# Fitting a nanobody to a YHS domain-containing protein

A tryptophan on a strand, its broad ring available for packing, marks this site on a YHS domain-containing protein from Burkholderiaceae. Nearby, a helix offers methionine, isoleucine and leucine side chains. The binder is a nanobody with three binding loops, CDR1 to CDR3. All structures here are computed models, and all outcomes are predictions rather than measurements.

Target sequence: MARNQRDTPPLKDGEYWATCKERSPMAAILNGHGAVFPQSRMTVRDGWAYFMRDGKEVWRCNARYAAFNFTIQDA

Starting nanobody: QVQLQESGGGLVQAGGSLRLSCAASGSISGIFNAGWYRQAPGKQRELVAHSFSDGSTYYADSVKGRFTISRDNAKNTVYLQMNSLKPEDTAVYYCNAQIPSRDVPNERYWGQGTQVTVSS

Backbone model:
């Protein structure tokens, strides 16, 4: 059952791995997650989720959005 | 607020070229992922090309080698150079962009579209 994004608990500030739920680069692009595909490091700070690859920021978004739309693991 | 405006469409003979522009207005950060989509009458909208903020790109197989996406970050503008146009490229072309925001969910911004018609 899909949860409402507003009801998803906020992630604590910290370091994570974020993995796309999409199974292909095209699907990820169509859903607006292409910069993260297939996965990236993610830093959560002050309501932002910063997506990092090779030490560079490739994207950022609202942290609640990230918690709902990606598979998140502690780094 | 962000608004996107496409331009550069028109009528062109098969084998010809067109360059589409998508100008973004509003407060734009340094992270800007953008793409071009197209929709022909009676068909679903399809991804044509995508430009990531790190400079990498993605193209649909049907346009590889003929279309080139590029950007000018100083002008907040994304371009689609369309060469070797074919009648099957006839469609309304839409720009889509992602602009990061802490306060707004990750919604994609769309332009109103520009018509491309390729005659044989």

Numbering runs sequentially along each chain, without an antibody scheme. Every replacement is made in the binder, and each mutant is built on and compared with the best design so far.

## Mutant 1

Which way does predicted binding move with isoleucine in place of both Ser101 and Pro105? Sharply downward. In the starting CDR3, Pro105 rests against target Tyr65, while Ser101 only grazes the target. The mutant has no reliable bound model, so the loss cannot be traced to either replacement.

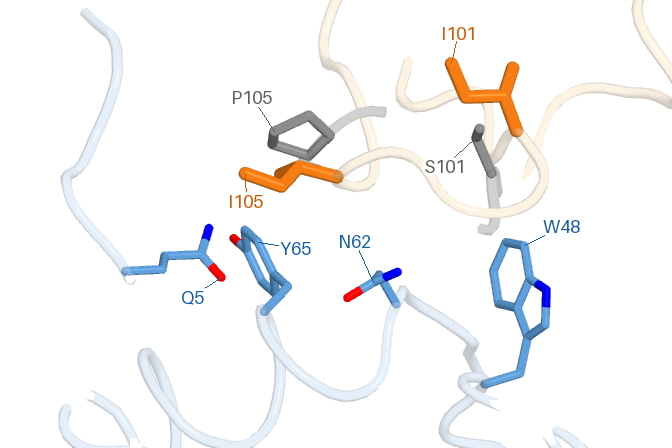
Isoleucines at 101 and 105 near target Trp48, Asn62 and Tyr65, with old side chains gray, new ones orange and target residues blue. Throughout, dashed lines are the polar contacts of just the one model drawn; the text goes by what most predictions agree on, which may be fewer bonds.

## Mutant 2

Do alanine in place of Ser53 and phenylalanine in place of Tyr58 weaken the predicted interaction? No, it tightens, and both are carried forward. Each removes a hydroxyl from CDR2. Position 53 gives up a hydrogen bond to the backbone of target Val58, while the binder's ring at 58 keeps target Met26 and Ile29 and adds Pro25. A less polar ring may suit this greasy helix, though the replacements are not tested apart.

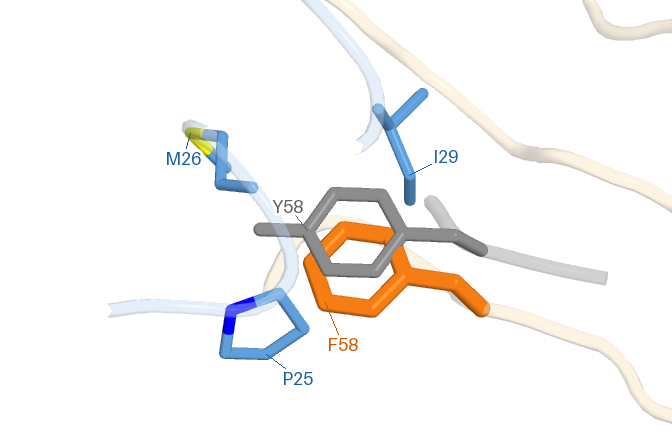
Phenylalanine in place of Tyr58, beside target Pro25, Met26 and Ile29.

## Mutant 3

Leucine in place of Phe52, histidine in place of Pro100, phenylalanine in place of Arg102 and tryptophan in place of Asn106: helpful, harmful or neutral? Very harmful to predicted binding. The old residues span the site, from target Ile29 to Trp48, and both Arg102 and Asn106 supply hydrogen bonds from CDR3. No convincing complex emerges to show which replacement matters.

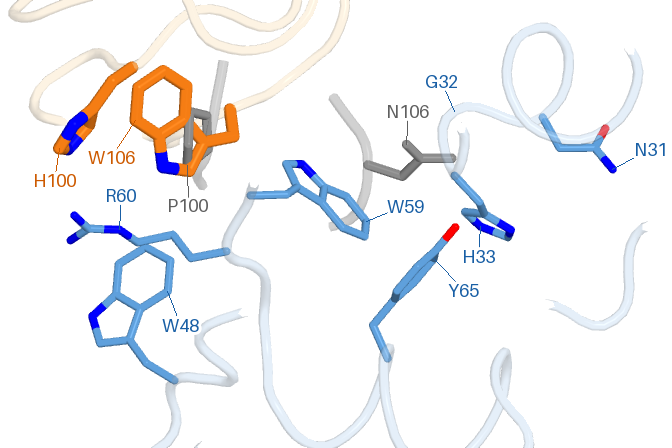
Tryptophan at 106 and histidine at 100, laid onto the earlier pose near target Asn31, Trp48, Trp59 and Tyr65.

## Mutant 4

Where does modelled binding go with asparagine in place of Asp54, tyrosine in place of Phe58, arginine in place of Pro100 and threonine in place of Ser101? Far downward. Beforehand, binder Asp54 lies against target Lys56 and Val58, and binder Pro100 against target Trp48 and Arg60. A new arginine beside Arg60 could be repelled, but the mutant's placement is too uncertain to tell.

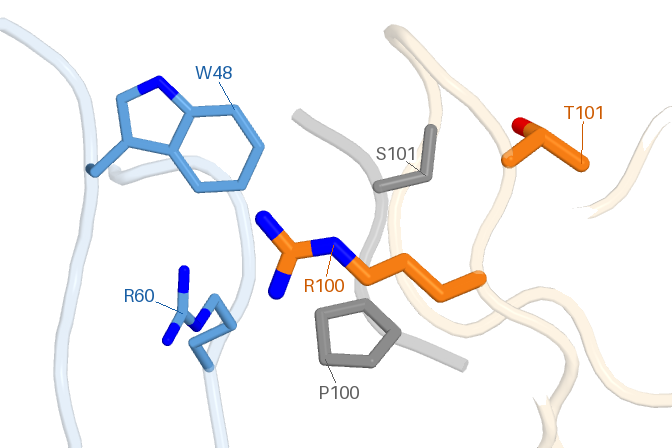
Arginine at 100 and threonine at 101, with target Trp48 and Arg60.

## Mutant 5

Does asparagine in place of Ile31 weaken the computed interaction? Yes, it does. This CDR1 isoleucine presses against target Glu57 and Trp59, whereas asparagine only brushes Glu57 and Arg60. A polar amide is probably a poor substitute for hydrocarbon next to the tryptophan ring, and Ile31 stays.

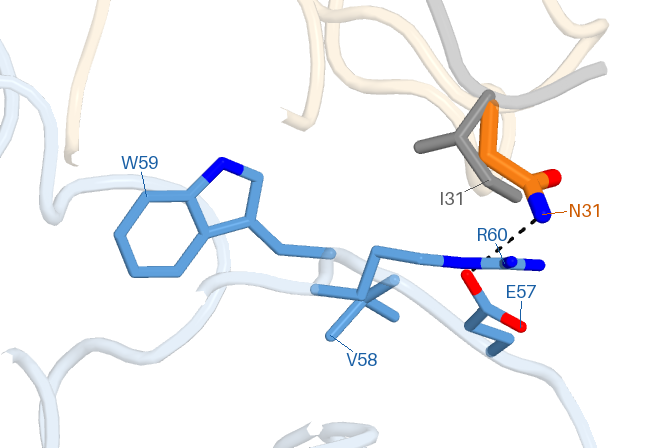
Asparagine in place of Ile31, beside target Glu57 through Arg60.

## Mutant 6

Do tyrosine in place of Phe58 and proline in place of Arg102 help, hurt or make no difference? They hurt predicted binding badly. Tyrosine returns a hydroxyl to the target's nonpolar helix, and proline cannot make arginine's side-chain hydrogen bond to the backbone of target Asp46. With no dependable complex, the contacts do not explain so large a loss.

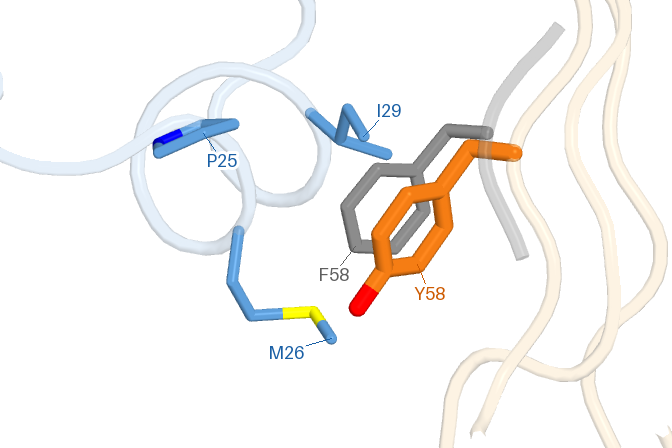
Tyrosine in place of Phe58, with target Pro25, Met26 and Ile29.

## Mutant 7

In which direction is binding expected to move with lysine in place of Glu107? Upward, and the lysine is kept. Neither residue at this CDR3 position touches the target consistently, so contacts do not explain the gain. Reversing the charge might alter longer-range electrostatics or the loop's shape.

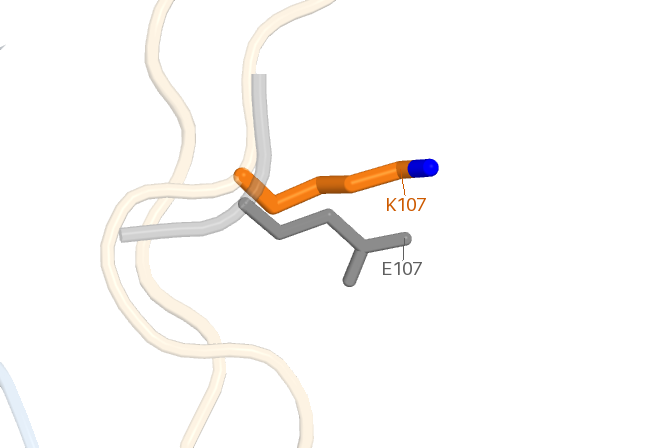
Lysine in place of Glu107, with no target residue close enough to draw.

## Mutant 8

Do leucine in place of Phe52, glycine in place of both Val104 and Pro105, and tryptophan in place of Asn106 weaken the modelled interaction? No, it strengthens, and all four join the best design so far.

In CDR2, Leu52 keeps target Ile29 and Gly34 but lets go of Ala35. In CDR3, Gly104 forms a backbone-to-backbone hydrogen bond with target Asn62, where valine has no lasting contact, and Gly105 only skims target Tyr65. Trp106 also gives up Tyr65, but preserves the hydrogen bond to the backbone of target Asn31 and lies against that residue and Gly32.

Elsewhere, binder Asn33 and Ala53 settle against target Trp59, while binder Asn33 and Gln98 lose hydrogen bonds to the target backbone. Flexible glycines may let the loop refit around the large new ring, but no replacement earns the credit alone.

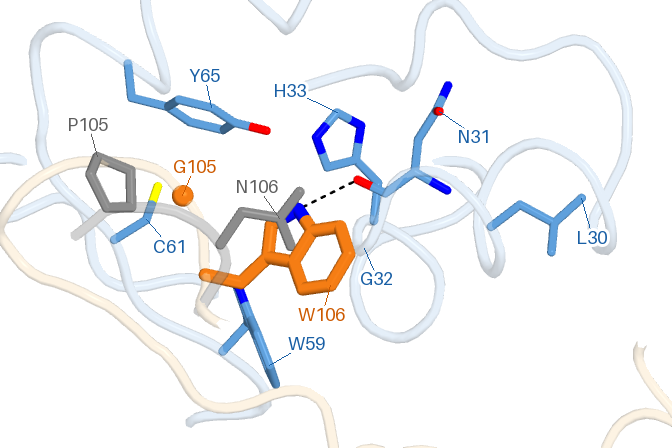
Tryptophan at 106 and glycine at 105, near target Asn31, Gly32, Trp59 and Tyr65.

## Mutant 9

Serine in place of Asp103: helpful, harmful or neutral? Neutral for predicted binding, so aspartate stays. Both residues at this CDR3 position merely graze target Asn62, which suggests that the charge contributes little.

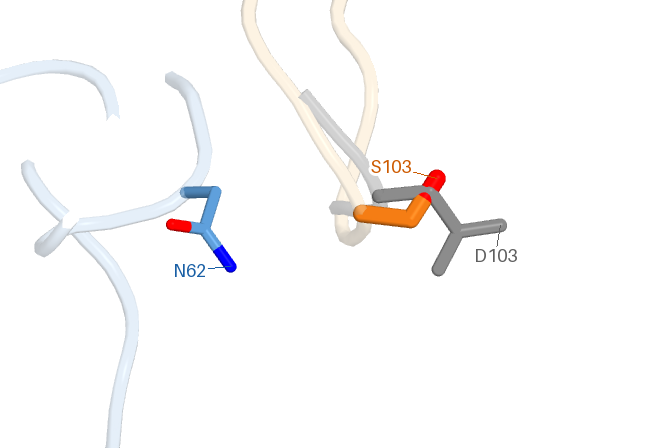
Serine in place of Asp103, near target Asn62.

## Mutant 10

Which way does computed binding move with phenylalanine in place of both Ile31 and Leu52, glutamate in place of Phe58 and arginine in place of Ile99? Steeply downward. Both new rings find packing partners, and Arg99, like the isoleucine, hardly reaches target Trp59. However, binder position 58 trades target Met26 for Pro25, and binder Asp54 loses its salt bridge to target Arg53. A charge against the nonpolar helix is one plausible cost among several.

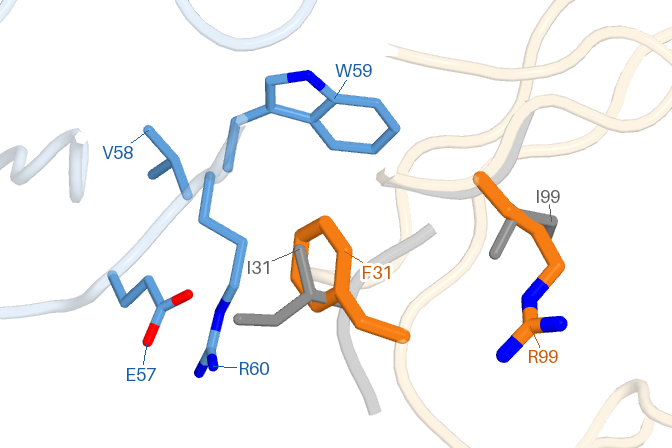
Phenylalanine at 31 and arginine at 99, with target Glu57 through Arg60.

## Mutant 11

Do isoleucine in place of Leu52, arginine in place of Ala53, aspartate in place of Pro100 and glutamate in place of Arg102 weaken the predicted interaction? Yes, greatly, and no trustworthy bound arrangement remains. Binder Ala53 and Pro100 both sit against target Trp59 beforehand. Surrounding that ring with charges may be costly, though the other replacements could contribute.

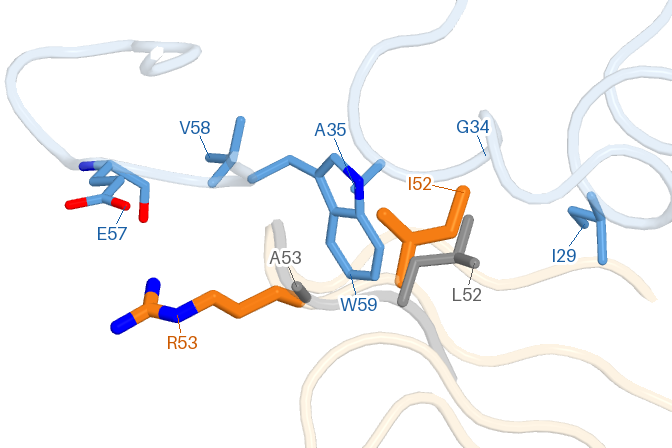
Isoleucine at 52 and arginine at 53, laid onto the earlier pose near target Ile29, Gly34 and Trp59.

## Mutant 12

Does lysine in place of Pro100 help, hurt or change nothing? It hurts predicted binding severely. Proline nestles against target Trp59 and Arg60, and this replacement alone leaves the nanobody without a credible docking position. The compact ring probably both fits the surface and braces CDR3, whereas lysine is long, flexible and charged like the neighbouring target arginine.

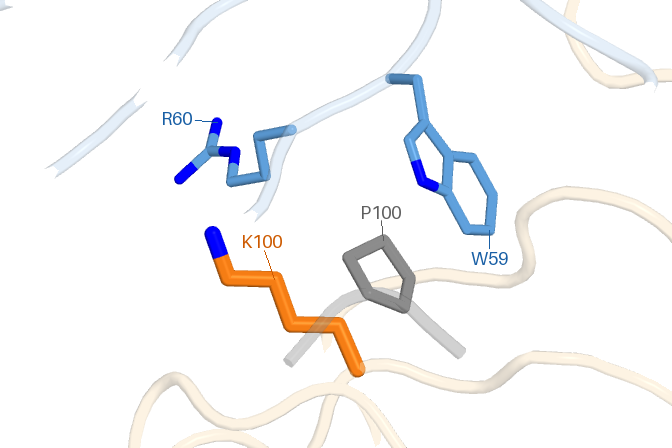
Lysine in place of Pro100, laid onto the earlier pose beside target Trp59 and Arg60.

## Mutant 13

Where does predicted binding go with proline in place of both Ala53 and Gly105, glycine in place of Ile99 and methionine in place of Gly104? Far downward. Beforehand, Ala53 meets target Trp59 and Gly104 bonds to the backbone of target Asn62. Moving glycines and prolines changes the shapes a loop can adopt, but there is no reliable complex to confirm that cause.

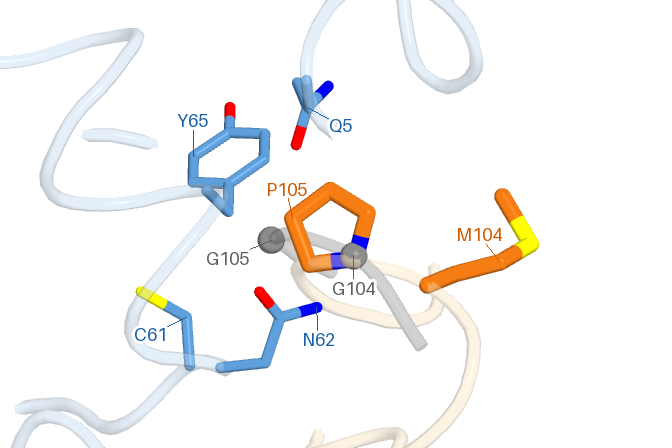
Methionine at 104 and proline at 105, near target Cys61, Asn62 and Tyr65.

## Mutant 14

Do aspartate in place of Ser101, tyrosine in place of Gly104, proline in place of Gly105 and asparagine in place of Trp106 weaken the modelled interaction? Yes, by a wide margin. The restored Pro105 and Asn106 regain target Tyr65, but binder positions 101 and 104 both lose their backbone hydrogen bonds to target Asn62. CDR2 also loses some packing. Recovering Tyr65 apparently cannot make up for these losses.

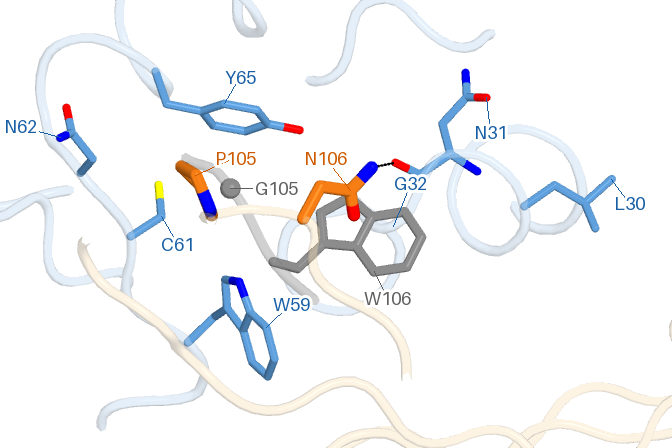
Asparagine at 106 and proline at 105, with target Asn31, Cys61, Asn62 and Tyr65.

## Mutant 15

Phenylalanine in place of Ile31 and glutamate in place of Gly104: helpful, harmful or neutral? Harmful to computed binding. Phe31 keeps target Glu57 and Trp59, but Glu104 lacks glycine's backbone bond to target Asn62. That loss is a likely cause, even though binder Trp106 gains a hydrogen bond to target Tyr65, but the bulkier ring at 31 cannot be cleared.

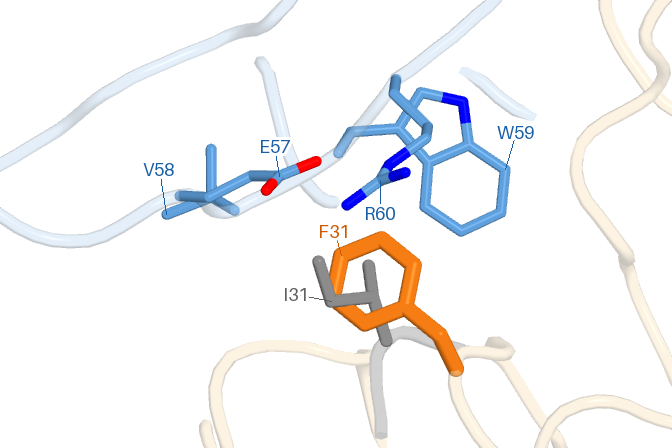
Phenylalanine in place of Ile31, beside target Glu57 through Arg60.

## Mutant 16

In which direction is binding expected to move with asparagine in place of Ser101 and glutamine in place of Trp106? Downward. Asn101 preserves the backbone bond to target Asn62. Gln106 loses tryptophan's hydrogen bond and only brushes target Asn31 and Gly32, and CDR2 packing loosens too. The contacts point toward position 106 without isolating it.

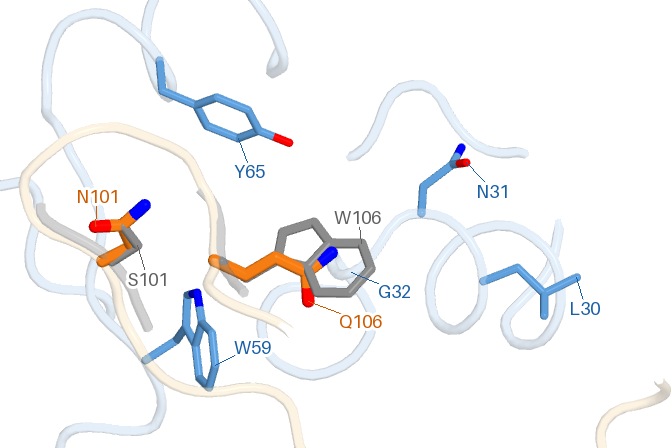
Glutamine at 106 and asparagine at 101, with target Asn31, Gly32, Trp59 and Tyr65.

## Mutant 17

Does proline in place of Arg102 weaken the predicted interaction? No, it is essentially unaffected, and arginine stays. Proline loses the hydrogen bond to target Asp46 but retains the packing against target Trp48 and the backbone bond to target Asn62, which seem sufficient here. The same replacement is part of mutant 6, so that loss may reflect the accompanying tyrosine or the earlier CDR3.

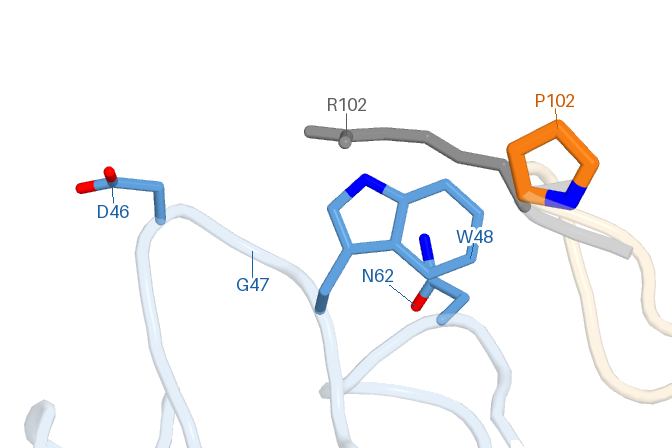
Proline in place of Arg102, near target Asp46, Gly47, Trp48 and Asn62.

## What does this target want from a binder?

The best design overall is mutant 8, predicted to bind far better than the starting nanobody. It carries Leu52, Ala53, Phe58, Gly104, Gly105, Trp106 and Lys107.

Final sequence: QVQLQESGGGLVQAGGSLRLSCAASGSISGIFNAGWYRQAPGKQRELVAHSLADGSTFYADSVKGRFTISRDNAKNTVYLQMNSLKPEDTAVYYCNAQIPSRDGGWKRYWGQGTQVTVSS

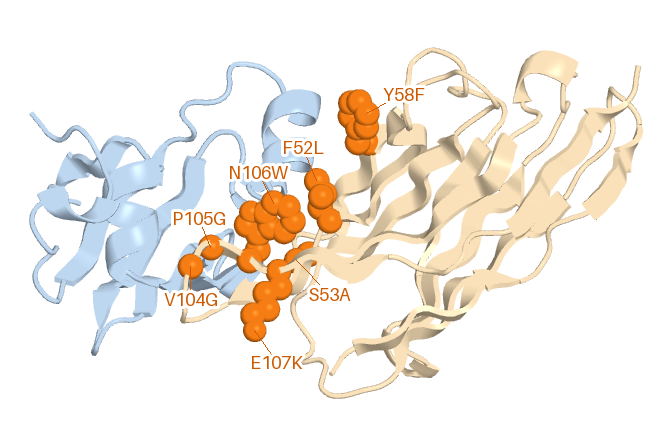
The whole final complex, with the target pale blue, the binder pale orange and side chains that differ from the start as orange spheres.

The predictions favor nonpolar cover for two target patches. Around target Trp59, binder Ile31 and Pro100 have the clearest support from single replacements, with the small Ala53 alongside. On the helix bearing target Met26, Ile29 and Leu30, binder Leu52 and Phe58 join Tyr37 and His50. Binder Asp54 adds a salt bridge to target Arg53.

They also favor a CDR3 that hydrogen-bonds to the target's backbone, with Ser101 and Gly104 meeting target Asn62 and Trp106 meeting target Asn31. The glycines at 104 and 105 and the tryptophan are supported as a group. Lysine is preferred to glutamate at 107 without steady contact, while 103 tolerates serine and, in this loop, 102 tolerates proline.

The predictions argue against asparagine at binder position 31 and lysine at 100, and every mutant lacking Pro100 fares far worse. Less certainly, because these come only in combinations, they disfavor a negative charge at 58, a large side chain at 104 and a small amide in place of Trp106.